The target is the delta subunit of methyl-viologen-reducing hydrogenase from Desulfofervidus auxilii.

Target sequence: MKKLVIFFCQNLSYKKEEIFKVLDFPSEISIRLIPIPCSAEISVGLLLKILETDLDAIFILTCPETSCQSGEGSIRAKKRVEYTQEILEELGLGKDRLVMFEVDDSENLQQIGRNIKKKCLSIT

Starting minibinder sequence: QNFSIAVEAVIEFHEAYMGGYDEFFEKYDENTDLVKTLLELLGLTKEEFLAMKKDKKVFRKIYRRVFN

Folding the sequences together gives this model.
């Protein structure tokens, strides 16, 4: 059974229940959906501390850079995710344990769900 | 569904920072397994936990220190 944490930006036009329905994960994948006011509030330290547990992966669903209400929020989040991914690679844990997606619409969100499922199958 | 107590401890602590301060400190005390796990994982003392419970400004300072 895979155990995921999924952070999602509250500025997305989706509520938690809507995201859960669209992603449509099978029962073999256990998820914790966590709303955040802005993806820029996720720190490197928080991400690393969560990944030190028995969690399989973290995914972050953010606004596109062009529509981010905080201005530079998604850009800052992207840089922090990339830096954290570099640390994960150096530790031999693999950068796919932390992945960020920009959410444009519901079709894009469905594809993100398929991508997450595919990545979960590749994590050992 | 069956996330470890360590995962839940870190998430609950983060949610307390995001606006759930009162709820967290009403729900948990220094004797609960979740808090004991949290303190060990973050390298915090029982005295620091009690200080955070007493003063939200102390809580926010410690949170930022730990997750810097």
């Amino acid at each position: 059974m895979k155990k995921l944490v999924i952070f999602f930006c509250q500025n997305l036009s989706y509520k938690k229940e809507e995201i859960f329905k669209v992603l449509d994960f099978p029962s073999e994948i256990s998820i914790r959906l966590i709303p955040i006011p802005c993806s820029a509030e996720i720190s490197v330290g928080l991400l690393l501390k969560i990944l030190e547990t028995d969690l399989d992966a973290i995914f972050i669903l953010t606004c596109p850079e062009t529509s981010c209400q905080s201005g530079e929020g998604s850009i800052r989040a992207k840089k922090r995710v990339e830096y954290t991914q570099e640390i994960l690679e150096e530790l031999g844990l693999g950068k796919d344990r932390l992945v960020m997606f920009e959410v444009d619409d519901s079709e894009n969100l469905q594809q993100i769900g398929r991508n997450i499922k595919k990545k979960c199958l590749s994590i050992t | 569904q069956n996330f470890s107590i360590a995962v839940e401890a870190v998430i609950e602590f983060h949610e307390a920072y995001m606006g759930g301060y009162d709820e967290f400190f009403e729900k948990y005390d220094e004797n609960t397994d979740l808090v004991k796990t949290l303190l060990e994982l973050l390298g915090l003392t029982k005295e620091e936990f009690l200080a955070m419970k007493k003063d939200k400004k102390v809580f926010r300072k410690i949170y930022r220190r730990v997750f810097n």

Every structure and binding effect described here is a computational prediction, with no experimental measurement behind it.

## Variant 1: Leu42→Phe

Q: Leu42, in the binder's third helix, rests against the target's Lys49. What does the swap Leu42→Phe do?

A: Predicted binding is essentially unchanged. The ring meets the same lysine and finds no new partner, so its extra bulk seems to add little. Next door, binder Leu41 trades its packing against Lys49 for a backbone hydrogen bond. The starting sequence remains the working design.

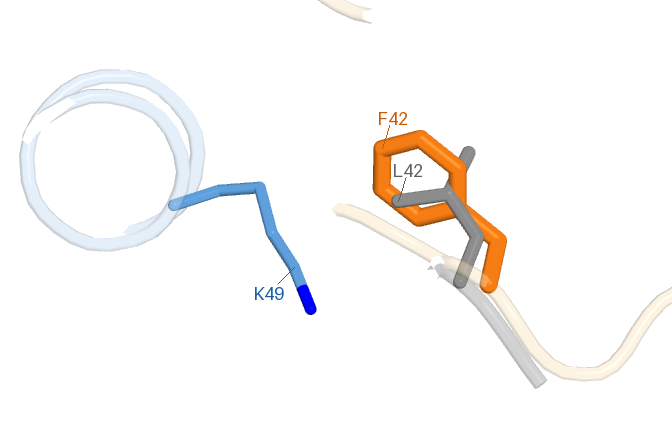
Leu42→Phe beside target Lys49, with the old side chain in gray, the new one in orange and the target in blue. Dashes in these pictures mark polar contacts in a single prediction; the text counts only contacts that most of the models share.

## Variant 2: Glu15→Asp

Q: Glu15, in the binder's first helix, only grazes target Arg32 and Ile34. How does Glu15→Asp, which shortens the acid by one carbon, fare?

A: The swap is predicted to be tolerated, and the working design keeps Glu15. The variant's placement on the target is uncertain, so its contacts cannot explain the result.

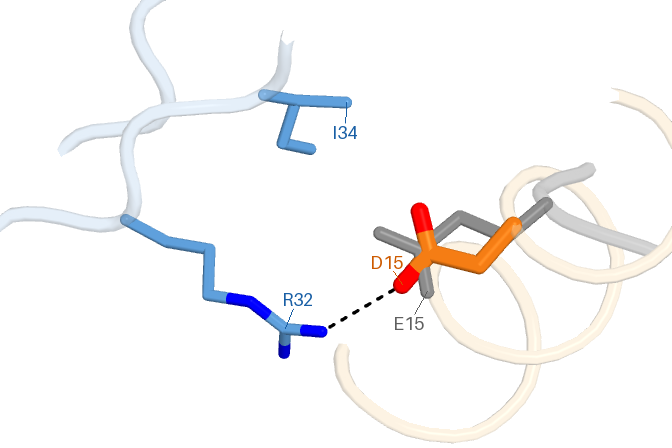
Glu15→Asp near target Arg32 and Ile34.

## Variant 3: Phe3→Met

Q: Phe3, in the binder's opening loop, nestles among target Lys3, Leu4, Ser30, Ile31, Arg32 and Leu55. What follows from Phe3→Met?

A: The variant ranks about level with the working design, which keeps Phe3. Methionine reaches all the same target residues except Ser30, suggesting that a long, flexible hydrophobic side chain can stand in for the ring.

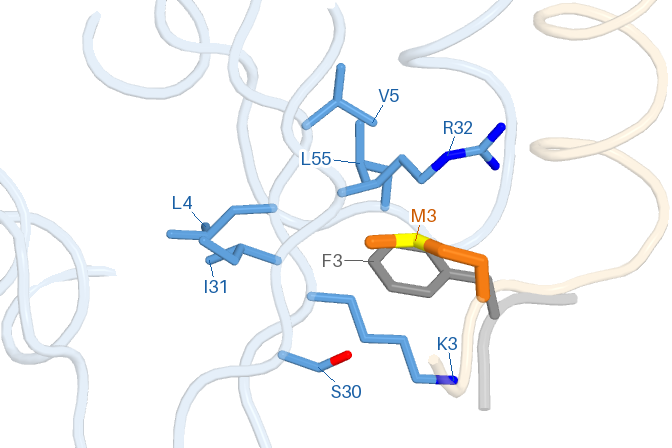
Phe3→Met among target Lys3, Leu4, Val5, Ser30, Ile31, Arg32 and Leu55.

## Variant 4: His14→Phe

Q: His14, in the binder's first helix, lies against target Leu46. What happens when His14→Phe exchanges one ring for another?

A: Predicted binding is stronger, and Phe14 enters the working design. It keeps the contact with Leu46 and also reaches target Phe7 and Ile36. All are nonpolar, so this patch probably suits a hydrocarbon ring better than histidine, whose nitrogens prefer water or hydrogen-bonding partners. Binder Leu41 again switches to a backbone hydrogen bond with target Lys49, but that shift brings no predicted gain in variant 1.

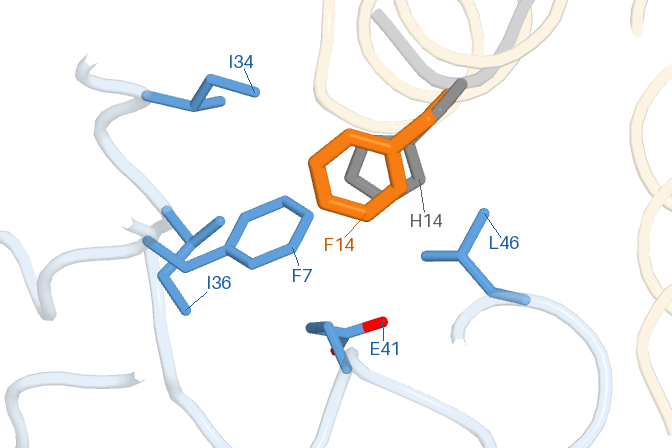
His14→Phe with target Phe7, Ile34, Ile36, Glu41 and Leu46.

## Variant 5: Ser4→Asn

Q: Ser4, in the binder's opening loop, forms a hydrogen bond with target Asp54. What is the effect of Ser4→Asn?

A: This swap is predicted to be damaging, so Ser4 stays. The variant cannot be placed reliably on the target. Asparagine can also donate hydrogen bonds, but its polar group sits farther from the backbone and may not fit the spacing that serine does.

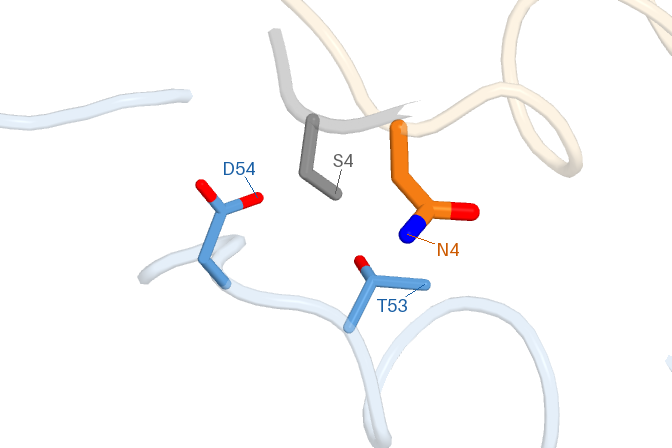
Ser4→Asn beside target Thr53 and Asp54.

## Variant 6: Phe3→Ala + Ser4→Gln

Q: Binder Phe3 contacts target Lys3, Leu4, Ser30, Ile31, Arg32 and Leu55, while binder Ser4 bonds to target Asp54. How does Phe3→Ala + Ser4→Gln compare with the working design?

A: The predicted loss is large, and neither swap is kept. No dependable binding arrangement emerges. Alanine plausibly leaves the ring's site mostly empty, and glutamine may be too long to replace serine, but their shares of the damage cannot be separated.

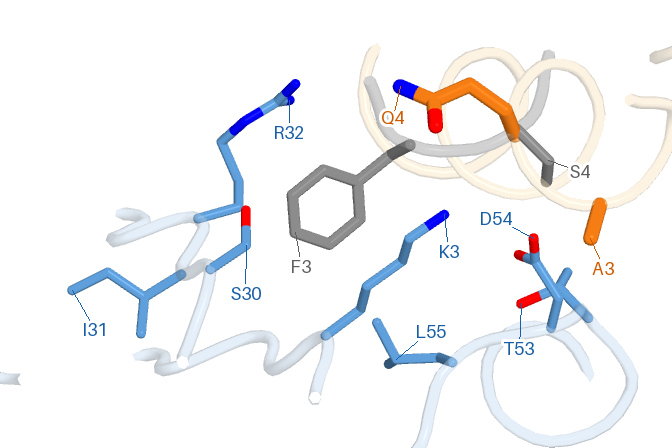
Phe3→Ala + Ser4→Gln laid onto the earlier design's pose, with target Lys3, Ser30, Ile31, Arg32, Thr53, Asp54 and Leu55.

## Variant 7: Gln1→Met + Glu15→Ala

Q: Gln1, at the binder's tip, touches the target's Met1, and binder Glu15 brushes target Ile34. What comes of Gln1→Met + Glu15→Ala?

A: Together the swaps are predicted to be tolerated, though they are not carried forward. The new methionine still touches the target's Met1, while Ala15 has no consistent partner. Unless the two effects cancel, neither original side chain appears to contribute much.

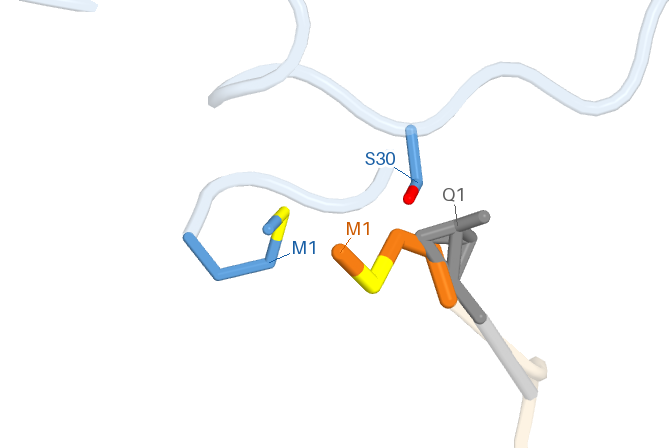
The binder's Gln1→Met swap near target Met1 and Ser30.

## Variant 8: Leu41→Ile

Q: Leu41, in the binder's third helix, makes a backbone hydrogen bond with target Lys49. Where does Leu41→Ile rank?

A: It ranks about the same, and Leu41 remains. Isoleucine leans against Lys49 in place of the hydrogen bond. As in variant 1, the two ways of meeting this lysine seem roughly interchangeable.

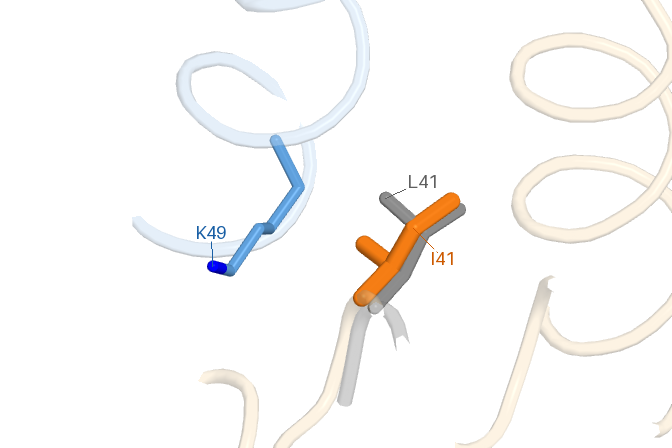
Leu41→Ile next to target Lys49.

## Variant 9: Glu8→Leu + Phe14→His

Q: In the binder's first helix, Glu8 forms a salt bridge with target Arg32, and Phe14 covers target Phe7, Ile36 and Leu46. What does Glu8→Leu + Phe14→His do?

A: Predicted binding is reduced, and the working design stays as it is. Leu8 only skims Arg32, and His14 retains just Leu46. Variant 4 isolates the difference between histidine and phenylalanine, so the lost hydrophobic contact is a likely contributor. Whether Leu8 adds a cost of its own is unresolved.

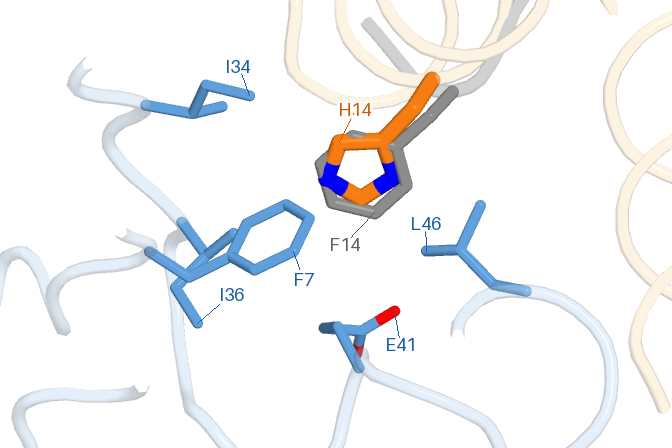
Phe14→His with target Phe7, Ile34, Ile36, Glu41 and Leu46.

## Variant 10: Val7→Thr

Q: Val7, in the binder's first helix, sits against target Thr53. What happens when Val7→Thr replaces one methyl group with a hydroxyl?

A: Predicted binding is much stronger, and Thr7 joins Phe14 in the working design. The new residue forms a hydrogen bond with Thr53. Threonine has nearly the shape of valine, so it probably fits the same space while giving the target's polar residue a partner that valine cannot supply.

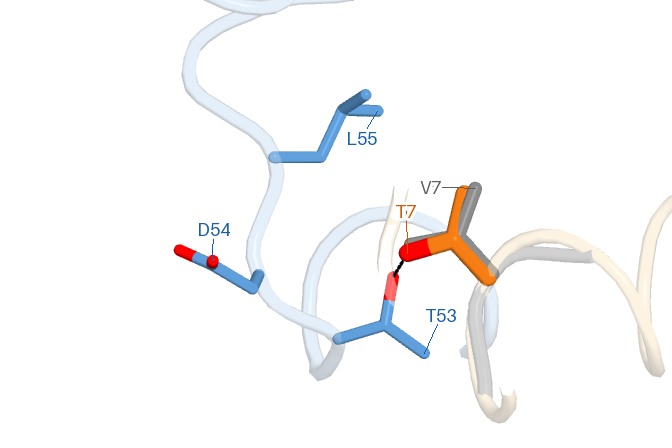
Val7→Thr beside target Thr53, Asp54 and Leu55.

## Variant 11: Ile11→Leu

Q: Ile11, one turn farther along the binder's helix, contacts target Arg32 and Ile34. How does moving its branch point with Ile11→Leu turn out?

A: There is no clear predicted gain or loss, so Ile11 stays. Leucine keeps both partners and adds target Val5 and Ile50, but binder Val10 loses its own contact with Ile50. The packing may simply be redistributed between neighbors.

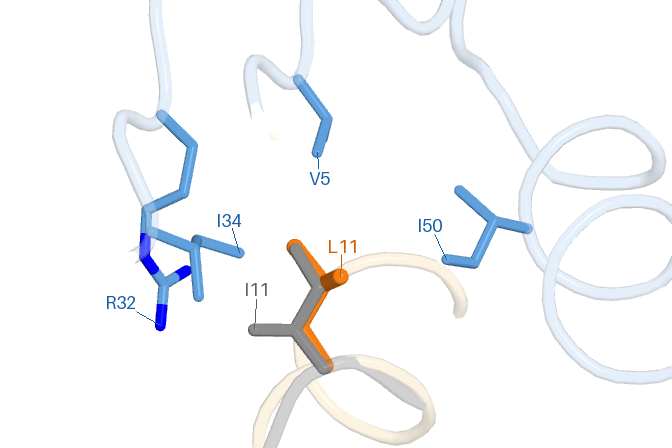
Ile11→Leu among target Val5, Arg32, Ile34 and Ile50.

## Variant 12: Val10→Ile

Q: In the working design, Val10 of the first helix lies against target Lys49 and Ile50. What does the added carbon of Val10→Ile do?

A: Predicted binding is about the same, and Val10 is retained. Isoleucine meets the same target residues, which suggests that there is room for the extra carbon but little new surface for it to cover.

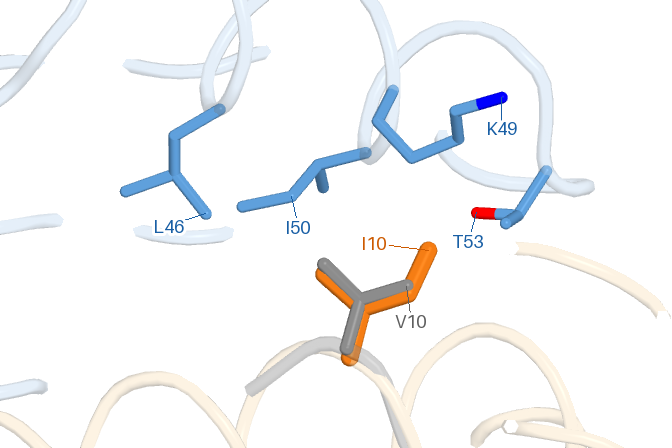
Val10→Ile with target Leu46, Lys49, Ile50 and Thr53.

## Variant 13: Glu15→Gln

Q: In the current model, binder Glu15 forms a salt bridge with target Arg32. What follows when Glu15→Gln removes the charge?

A: The swap is predicted to be tolerated but is not adopted. Glutamine makes only glancing contact with target Arg32 and Ile34. Together with the aspartate and alanine variants, this suggests that position 15 matters little, even when a salt bridge is modelled there.

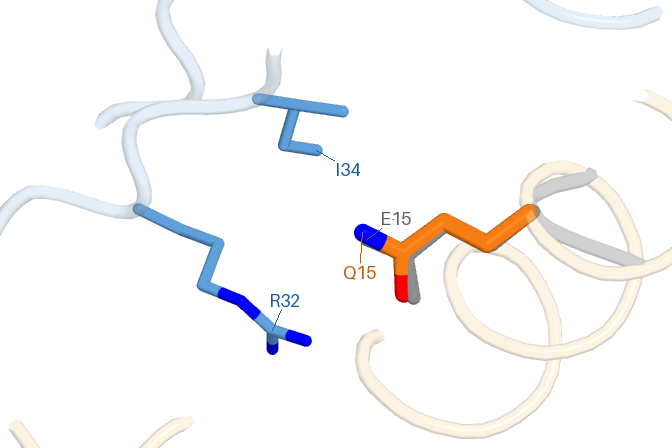
Glu15→Gln near target Arg32 and Ile34.

## Variant 14: Glu8→Lys

Q: Binder Glu8 also pairs with target Arg32 through a salt bridge. How does the charge reversal Glu8→Lys fare?

A: Predicted binding is largely unchanged, and the working design keeps Glu8. Lysine hardly reaches Arg32. Elsewhere, binder Asn2 gains a hydrogen bond to target Ser30, and binder Ile11 gains contact with target Val5. These may compensate, or the bridge may be worth little, as is common where water competes for charged groups.

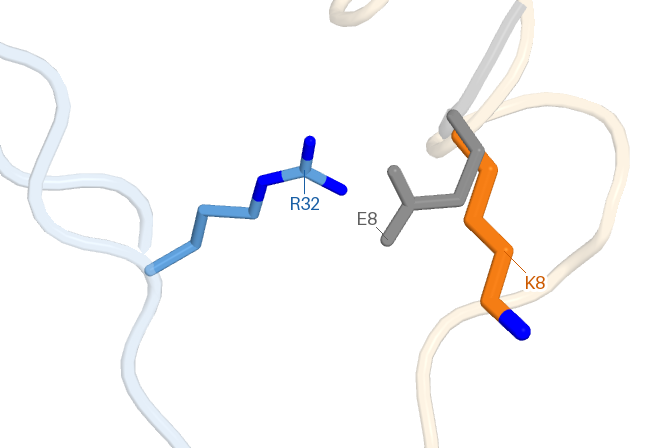
Glu8→Lys beside target Arg32.

## Variant 15: Phe14→Lys

Q: Binder Phe14 now contacts target Phe7, Ile34, Ile36 and Leu46. What is the effect of Phe14→Lys?

A: The variant ranks far worse, so Phe14 stays. Its position on the target is too uncertain to assign contacts. A likely explanation is that lysine gives up the ring's broad surface and brings a charge to a nonpolar patch, where shedding water is costly.

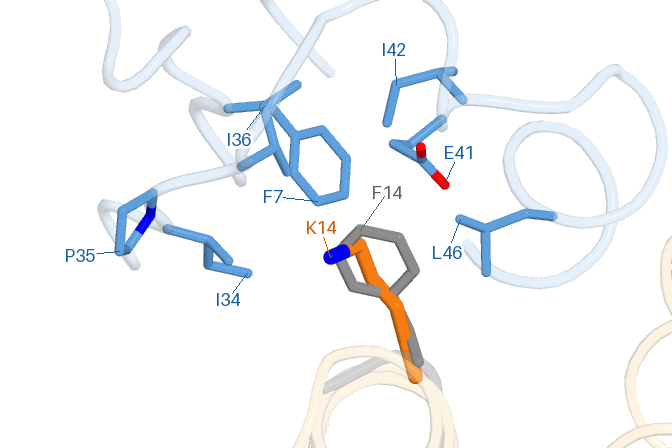
Phe14→Lys with target Phe7, Ile34, Pro35, Ile36, Glu41, Ile42 and Leu46.

## Variant 16: Glu8→Asp + Phe67→Leu

Q: Binder Glu8 has its salt bridge with target Arg32. Phe67, in the binder's C-terminal loop, makes a backbone hydrogen bond with target Ser43 and rests on Gly45, Leu46 and Lys49. What comes of Glu8→Asp + Phe67→Leu?

A: The pair is predicted to be advantageous, and both swaps enter the working design. Asp8 preserves the salt bridge. Leu67 keeps the bond to Ser43 and the contacts with Leu46 and Lys49 but leaves Gly45, which now forms a hydrogen bond with binder Asn68, backbone to backbone. The smaller leucine may let the tail settle closer, though neither swap is tested alone, so neither can take the credit.

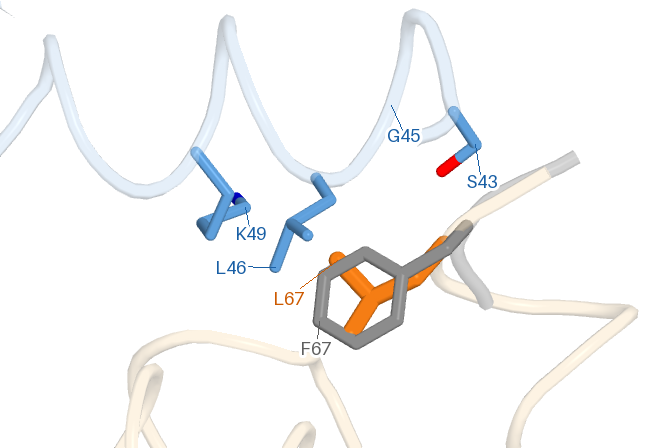
Phe67→Leu with target Ser43, Gly45, Leu46 and Lys49.

## The resulting design

The best design overall is variant 16, which carries Val7→Thr + Glu8→Asp + His14→Phe + Phe67→Leu. Its predicted binding is far stronger than that of the starting design, and its interface is modelled with confidence.

Final sequence: QNFSIATDAVIEFFEAYMGGYDEFFEKYDENTDLVKTLLELLGLTKEEFLAMKKDKKVFRKIYRRVLN

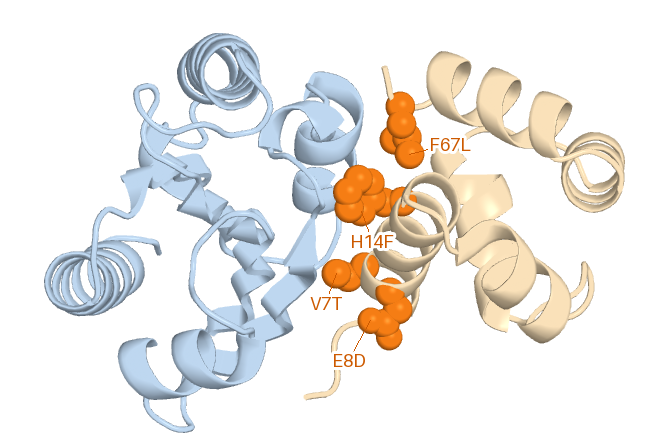
The whole final complex, with the target in pale blue, the binder in pale orange and the side chains that differ from the start as orange spheres.

## What this target wants from a binder

The predictions most clearly favor two features of the binder's first helix. Position 14 does best with a nonpolar ring over target Phe7, Ile36 and Leu46. Position 7 does best with threonine, whose compact side chain can hydrogen-bond to target Thr53. Between them, positions 10 and 11 accept either of the branched hydrophobic residues tried at each, facing target Ile50 and Ile34.

In the binder's opening loop, the predictions favor a sizable hydrophobic residue at position 3, either phenylalanine or methionine, and serine at position 4. At the other end, leucine at 67 is favored in combination with aspartate at 8, with the tail making backbone hydrogen bonds to target Ser43 and Gly45.

The salt bridges from binder positions 8 and 15 to target Arg32 each appear dispensable, although removing both is untested. The swaps at binder positions 41 and 42, beside target Lys49, make little predicted difference. The changes to avoid, on these predictions, are histidine and especially lysine at 14, asparagine at 4, and alanine at 3 combined with glutamine at 4.